The binder covers one face of the small ribosomal subunit protein bS6, from the Terrabacteria group: a stretch of β-strands carrying acidic, basic and hydrophobic side chains, with some helical surface alongside. The binder is an antibody Fv.

Target sequence: MRQYELMCILNPDLEESRIDEIVNRFQEIVRNNGGEVQGVDKWGKKRLAYPIKRFHDGYYVVMNFTGNNELLKELDRIAKITEENLRHIIVRRD

Starting heavy and light variable domains: VH: QVQLKQSGPGLVQPGGSLSITCTVSGFSLTSYGVHWVRQSPGKGLEWLGVILSNLLTDYNTPFTSRLSINKDNSKSQVFFKMNSLQSNDTAIYYCARNGLSDTNVIKYWGQGTLVTVSA VL: DIQMTQSPVILSVSPGERVSFSCRASQSISNKLHWYQQRTNGSPRLLIKYATTLESGIPSRFSGSGSGTDFTLSINSVESEDIADYYCQQSYFMPRTFGAGTKLELK

The two are predicted to dock like this:
């Protein structure tokens, strides 16, 4: 088990409840695949340095978690197919 | 008990540099972000930036060229450094911790550090 | 940046009176508005988060209301310990921004 960080840039026009649903889904993927969620930071809206999918702003969320390679593959797969997710990166932190 | 203790007051000459150490207790820097806010007669309370639990930083745009925030998790210390100070940088500088999983809310504040930039 | 406008600059009231502090945002910030109290020589103290949620340990005489652009902090019966400056802060959009404050004083 290693320490990782997911940073997402979500559609800035989402209702807070929808943001919470997306974040909870990512947390459930971590837990259901043997990981542990260590923290979630809803950073909020920020102007993007350059547009992503024609959005000039993005809603930033950071999740710190533990996991293995199979968990990362599943989390990455779900993040990629999440329509509201404009961009994400998973980085190892240990 | 959550505490943020800041290094003492500073006197800086124009063009000089400011360094403030924020020493935290009652929580881990690996779990919470630390914000920096200053308060001056001219601009009131002004958010300067944040260092998150994961070392990502975000600086308020006017300060990006002269502000650096770093930390040492093992020493429970956050380091604020700002260069090229002028008289309008005279202010009380605060470090402050956000809420659990919530960088929207700035909950616990240090005692503040008075910084005077004398002409 | 989102500008936060607080009014009035100074509120002068007698003990026991109801008082309200106004905060207006330059654009809609949903409920991402937080209220702080700052006593003389003190650090800011969080009173209300997300427009209406009273922070733990804050007396029930404090309340908050509003959403969108117009927000109100109320004290339903002012006590002498409430003499302070009051600030609103938005977290809807980076950077975080504060209002200029309203000073509460006793007559």
């Amino acid at each position: 088990m290693r320490q990782y960080e997911l940073m997402c840039i979500l559609n800035p026009d989402l209702e807070e409840s929808r943001i919470d649903e997306i974040v909870n889904r990512f947390q459930e993927i971590v837990r259901n695949n043997g990981g542990e969620v260590q923290g979630v930071d809803k950073w909020g809206k920020k102007r993007l340095a350059y547009p992503i999918k024609r959005f000039h702003d993005g809603y930033y969320v950071v999740m710190n978690f533990t996991g293995n390679n199979e968990l990362l593959k599943e989390l990455d797969r779900i993040a990629k197919i999440t329509e509201e997710n404009l961009r994400h990166i998973i980085v190892r932190r240990d | 008990q959550v505490q943020l203790k800041q290094s003492g007051p500073g006197l800086v000459q124009p063009g000089g540099s400011l360094s403030i150490t924020c020493t935290v207790s009652g929580f881990s820097l690996t779990s919470y972000g630390v914000h920096w806010v200053r308060q001056s007669p001219g601009k009131g309370l002004e958010w300067l930036g944040v260092i998150l639990s994961n070392l990502l930083t975000d600086y308020n745009t006017p300060f990006t060229s002269r502000l650096s925030i770093n930390k040492d998790n093992s020493k429970s210390q956050v380091f604020f450094k700002m260069n090229s100070l002028q008289s309008n940088d005279t202010a009380i500088y605060y470090c402050a911790r956000n809420g659990l999983s919530d960088t929207n809310v700035i909950k616990y504040w240090g005692q503040g550090t008075l910084v005077t930039v004398s002409a | 940046d989102i500008q936060m406008t607080q009014s009035p600059v100074i509120l002068s009231v007698s003990p026991g009176e109801r008082v309200s502090f106004s905060c207006r945002a330059s654009q809609s910030i949903s409920n991402k508005l937080h209220w702080y109290q700052q006593r003389t020589n003190g650090s800011p103290r969080l009173l209300i988060k997300y427009a209406t949620t009273l922070e733990s340990g804050i007396p029930s005489r404090f309340s908050g209301s509003g959403s969108g652009t117009d927000f109100t902090l109320s004290i339903n019966s002012v006590e002498s310990e409430d003499i302070a400056d009051y600030y609103c802060q938005q977290s809807y959009f980076m950077p975080r921004t504060f209002g200029a404050g309203t000073k509460l004083e006793l007559k």

Binder residues carry the prefix H: or L:, target residues carry none, and numbering is sequential along each chain rather than by an antibody scheme. All structures and effects here come from computation, and none from experiment.

The H:Leu52Asp/L:Arg96Leu change seems to hurt predicted binding badly. In the starting design, H:Leu52 in CDR-H2 lies against Trp43, and L:Arg96 in CDR-L3 hydrogen-bonds to that tryptophan's backbone. The mutant has no reliable pose. Putting a carboxylate beside the ring and removing a hydrogen-bond donor could each be costly.

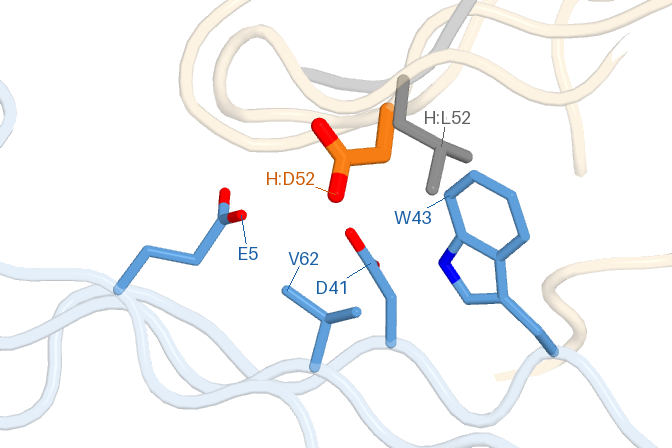
H:Leu52Asp near Asp41 and Trp43, with the old side chain in gray, the new one in orange and target residues in blue. In every panel, a dashed line is a polar contact in that particular model; the text follows the consensus of the predictions, so the two can differ.

The complex bearing H:Asn54Gln/L:Tyr92Leu is likely looser than with the running best, still the starting design. H:Asn54 hydrogen-bonds to Glu5, and L:Tyr92 both hydrogen-bonds to Lys45 and rests against it. Glutamine lengthens one polar side chain and leucine removes another, but the modelled pose is too uncertain to show which matters.

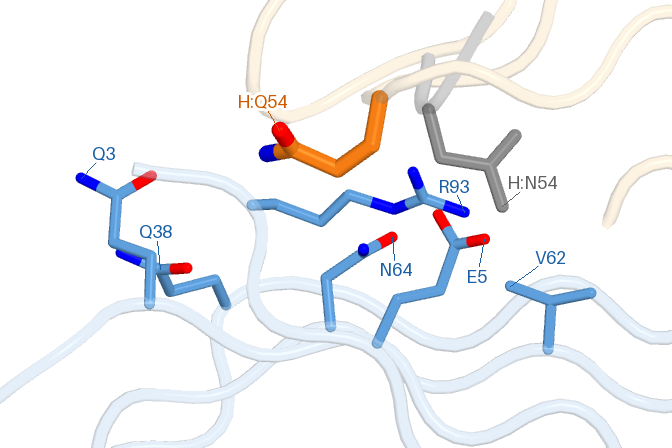
H:Asn54Gln with Glu5, Val62 and Asn64.

Were the binder to take on H:Asn54Ser, the predicted result would be an improvement in binding. Serine keeps both the hydrogen bond and the close contact with Glu5, so the contacts alone do not explain the gain. A smaller donor may simply fit more easily. This mutant becomes the running best.

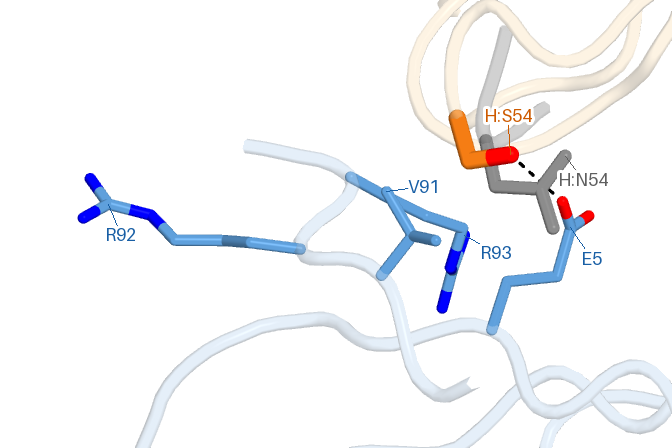
H:Asn54Ser near Glu5 and Arg93, with the old binder laid onto the new pose.

Variant H:Leu52Ile is predicted to preserve affinity. Leucine here touches Trp43 and Val62, and isoleucine keeps both while also reaching Asp41. Either aliphatic shape appears to suit this hydrophobic patch, and leucine stays.

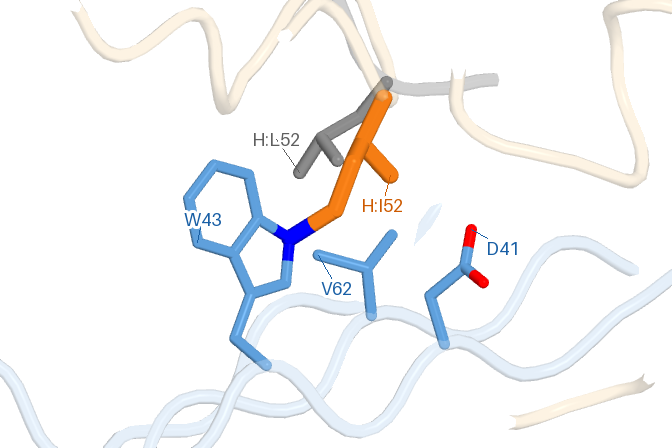
H:Leu52Ile with Asp41, Trp43 and Val62, the old binder laid onto the new pose.

The H:Leu56Arg/L:Tyr92Asp change seems to help predicted binding. Arginine retains the leucine's contact with Met7 and adds packing and a salt bridge with Glu5, although it approaches the like charge of Arg93. At L:92, a salt bridge with Lys45 takes the place of the tyrosine's packing and hydrogen bonds. Both replacements complement a target charge, and either could account for the gain. Both are carried forward.

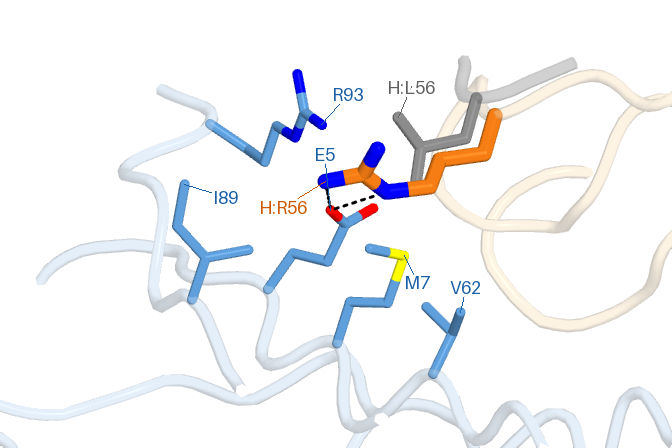
H:Leu56Arg with Glu5, Met7 and Arg93, the old binder laid onto the new pose.

The complex bearing H:Gly33Arg/L:Arg96Asn is likely far looser than with the running best. H:Gly33 in CDR-H1 only grazes Asp41, while L:Arg96 supplies the bond to the Trp43 backbone. No dependable pose emerges. Arginine may be too large for the glycine's space, and asparagine may be too short to reach that backbone.

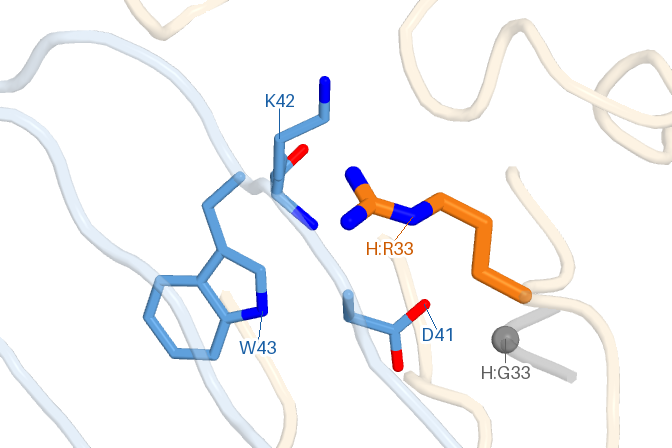
H:Gly33Arg with Asp41, Lys42 and Trp43.

With L:Phe93Leu/L:Met94Arg, the expected result is a loss of binding. The phenylalanine spans Lys45, Lys46, Arg47 and Asp57, whereas leucine reaches only the two lysines. Arginine keeps the methionine's packing on Trp43 and Lys46 and its backbone bond to Lys45, but brings a positive charge close to Lys46. Repulsion, reduced coverage or both may be responsible.

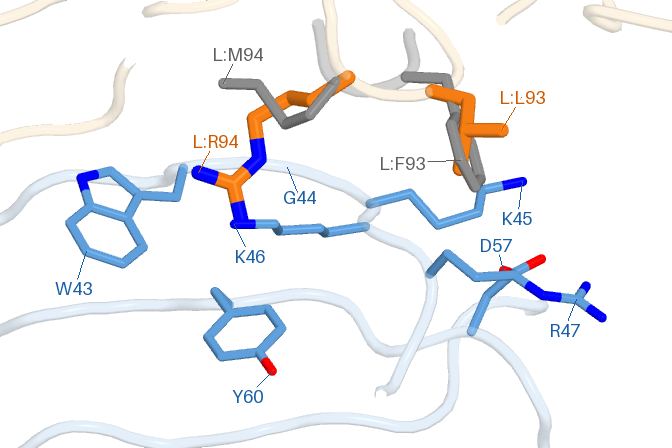
L:Phe93Leu/L:Met94Arg with Trp43, Lys45, Lys46, Arg47 and Asp57.

Variant L:Met94Ile is predicted to lower affinity. The backbone bond to Lys45 and the contact with Trp43 survive, but isoleucine meets Gly44 instead of Lys46, and neighboring L:Phe93 also loses Lys46. The long, flexible methionine probably lies along that lysine better than a β-branched side chain can.

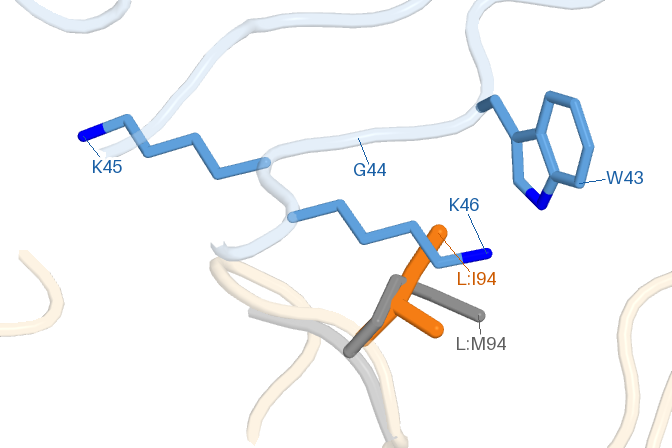
L:Met94Ile with Trp43, Gly44, Lys45 and Lys46.

The H:Ser54Asn reversion seems to hurt predicted binding severely. Asparagine still touches and hydrogen-bonds to Glu5, but H:Arg56 no longer packs against that glutamate. The larger side chain may crowd the arginine, which would reinforce the earlier preference for serine.

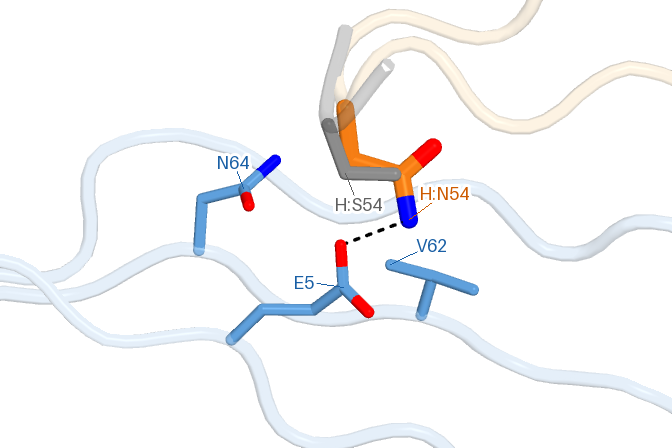
H:Ser54Asn with Glu5, Val62 and Asn64.

The complex bearing H:Ser54Met/H:Arg56Tyr is likely looser than with the running best. Methionine touches Glu5 and Arg93 and tyrosine keeps Met7, but the hydrogen bond and salt bridge to Glu5 both disappear. The pose shifts, H:Leu52 and H:Ser53 lose contacts with Asp41, and H:Asp102 moves near that like charge. New packing on Gly39 and Lys46 apparently does not compensate.

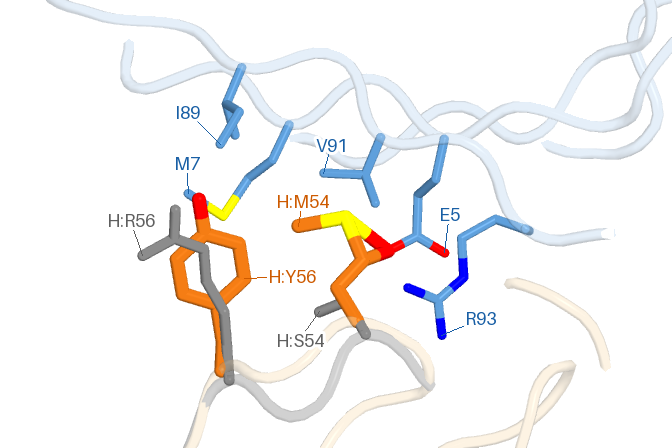
H:Ser54Met/H:Arg56Tyr with Glu5, Met7 and Arg93, the old binder laid onto the new pose.

Were the binder to take on L:Phe93Gln, binding would be expected to weaken. Glutamine touches only Lys45, giving up Lys46, Arg47 and Asp57. The hydrocarbon stems of lysine and arginine offer a packing surface, which a polar amide probably uses poorly.

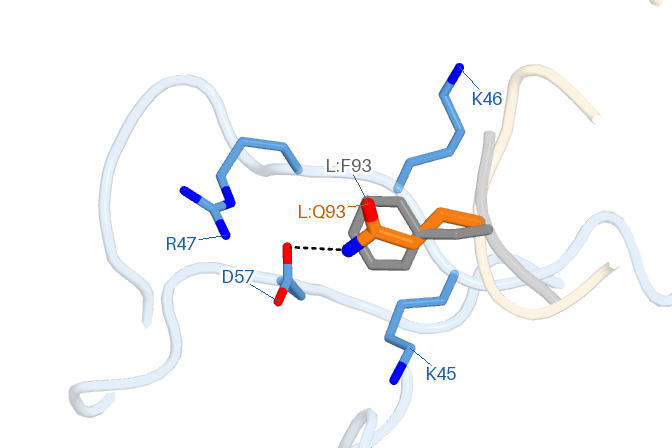
L:Phe93Gln with Lys45, Lys46, Arg47 and Asp57.

Variant H:Val50Ala/H:Ser54Phe is predicted to lower affinity. Alanine loses the valine's faint contact with Trp43. Phenylalanine leaves Glu5 for Gln3, Asn64 and Arg93, and H:Arg56 again stops packing on Glu5, though L:Asp92 gains a backbone bond to Lys45. The result fits a preference for a small donor at H:54, but the alanine may contribute.

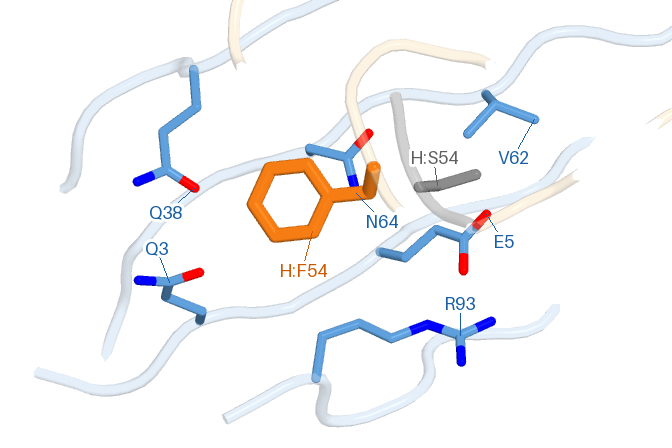
H:Ser54Phe with Gln3, Glu5, Asn64 and Arg93.

The H:Asp58Asn/H:Asp102Ser change seems to hurt predicted binding greatly. H:Asp58 packs on Trp43 and forms a salt bridge with Lys46, while the neutral asparagine only brushes the lysine. L:Phe93 loses Lys46 too, although L:Asp92 gains a backbone bond to Lys45. Neither residue at H:102 makes a lasting target contact, so the broken salt bridge is the likelier cause, though it is not tested alone.

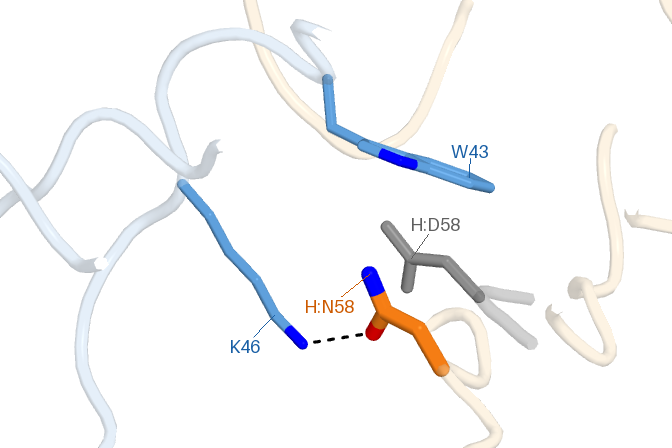
H:Asp58Asn with Trp43 and Lys46.

The complex bearing H:Gly33His is likely looser than with the running best. Histidine packs against Asp41, which glycine hardly reaches, so the contacts do not explain the loss. Crowding or strain in the loop is possible, and would also fit the earlier arginine mutant.

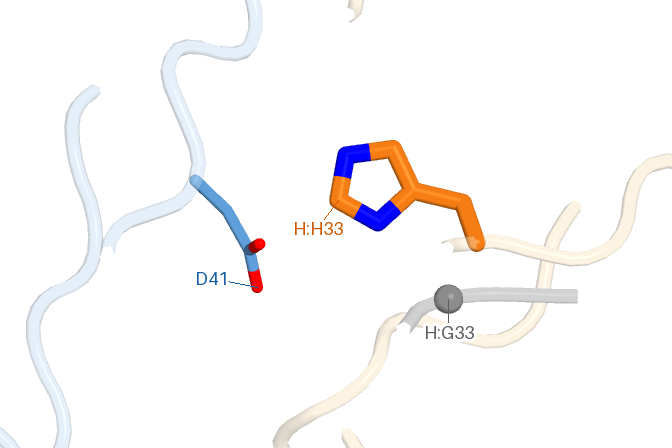
H:Gly33His beside Asp41.

With L:Phe93His, the predicted result is weaker binding. Like glutamine, histidine keeps Lys45 alone, and added packing by L:Asp92 on the same lysine does not make up the difference. A ring is apparently not enough if it is polar.

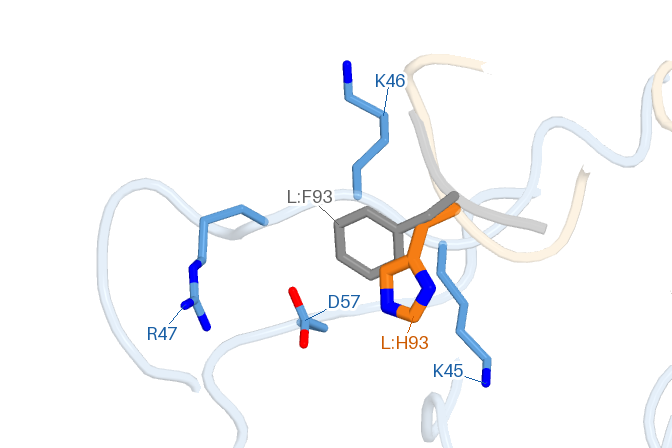
L:Phe93His with Lys45, Lys46, Arg47 and Asp57.

Variant H:Ser101Tyr/L:Phe93Leu is predicted to enhance affinity greatly. In CDR-H3, tyrosine gives up the serine's hydrogen bond to the Val40 backbone but keeps the packing on Val40 and the backbone bond with Lys42. Leucine again covers Lys45 and Lys46 without Arg47 or Asp57, and L:Lys32 gains packing on Glu16. The ring may cover Val40 more fully, but the contacts do not account for so large a gain, and neither replacement is tested alone. Both are kept.

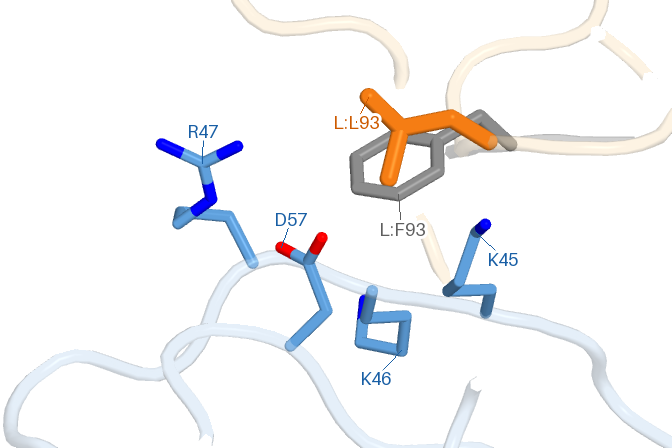
L:Phe93Leu with Lys45, Lys46, Arg47 and Asp57.

This mutant is the best overall. It carries H:Asn54Ser/H:Leu56Arg/H:Ser101Tyr/L:Tyr92Asp/L:Phe93Leu, has a confidently modelled interface and is predicted to bind far better than the start.

Final sequences: VH: QVQLKQSGPGLVQPGGSLSITCTVSGFSLTSYGVHWVRQSPGKGLEWLGVILSSLRTDYNTPFTSRLSINKDNSKSQVFFKMNSLQSNDTAIYYCARNGLYDTNVIKYWGQGTLVTVSA VL: DIQMTQSPVILSVSPGERVSFSCRASQSISNKLHWYQQRTNGSPRLLIKYATTLESGIPSRFSGSGSGTDFTLSINSVESEDIADYYCQQSDLMPRTFGAGTKLELK

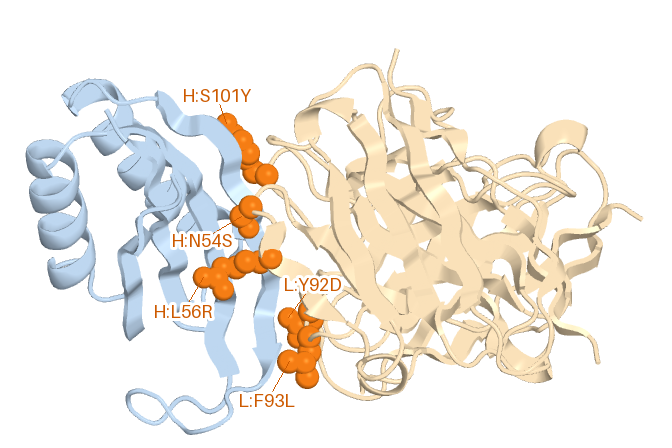
The final complex, with the target in pale blue, the binder in pale orange and the side chains that differ from the start as orange spheres.

The predictions favor a binder that grips the target from Val40 to Lys46. H:Tyr101, H:Thr103, L:Met94 and L:Arg96 hydrogen-bond to the backbone there, with the tyrosine also resting on Val40. Trp43 suits an aliphatic neighbor at H:52, either leucine or isoleucine. The stems of Lys45 and Lys46 suit a nonpolar residue at L:93 and methionine at L:94.

Around that core, the favored design matches charges: H:Arg56 with Glu5, H:Asp58 with Lys46, L:Asp92 with Lys45 and L:Lys32 with Glu16. Serine is preferred at H:54, where in the final model its backbone bonds to Asp41, alongside H:Ser53.

The predictions argue against bulk at H:33 or H:54, polar side chains at L:93 and isoleucine at L:94. On evidence from paired replacements only, they also discourage an acid at H:52, a positive charge at L:94, and removing the charge of H:Arg56, H:Asp58 or L:Arg96.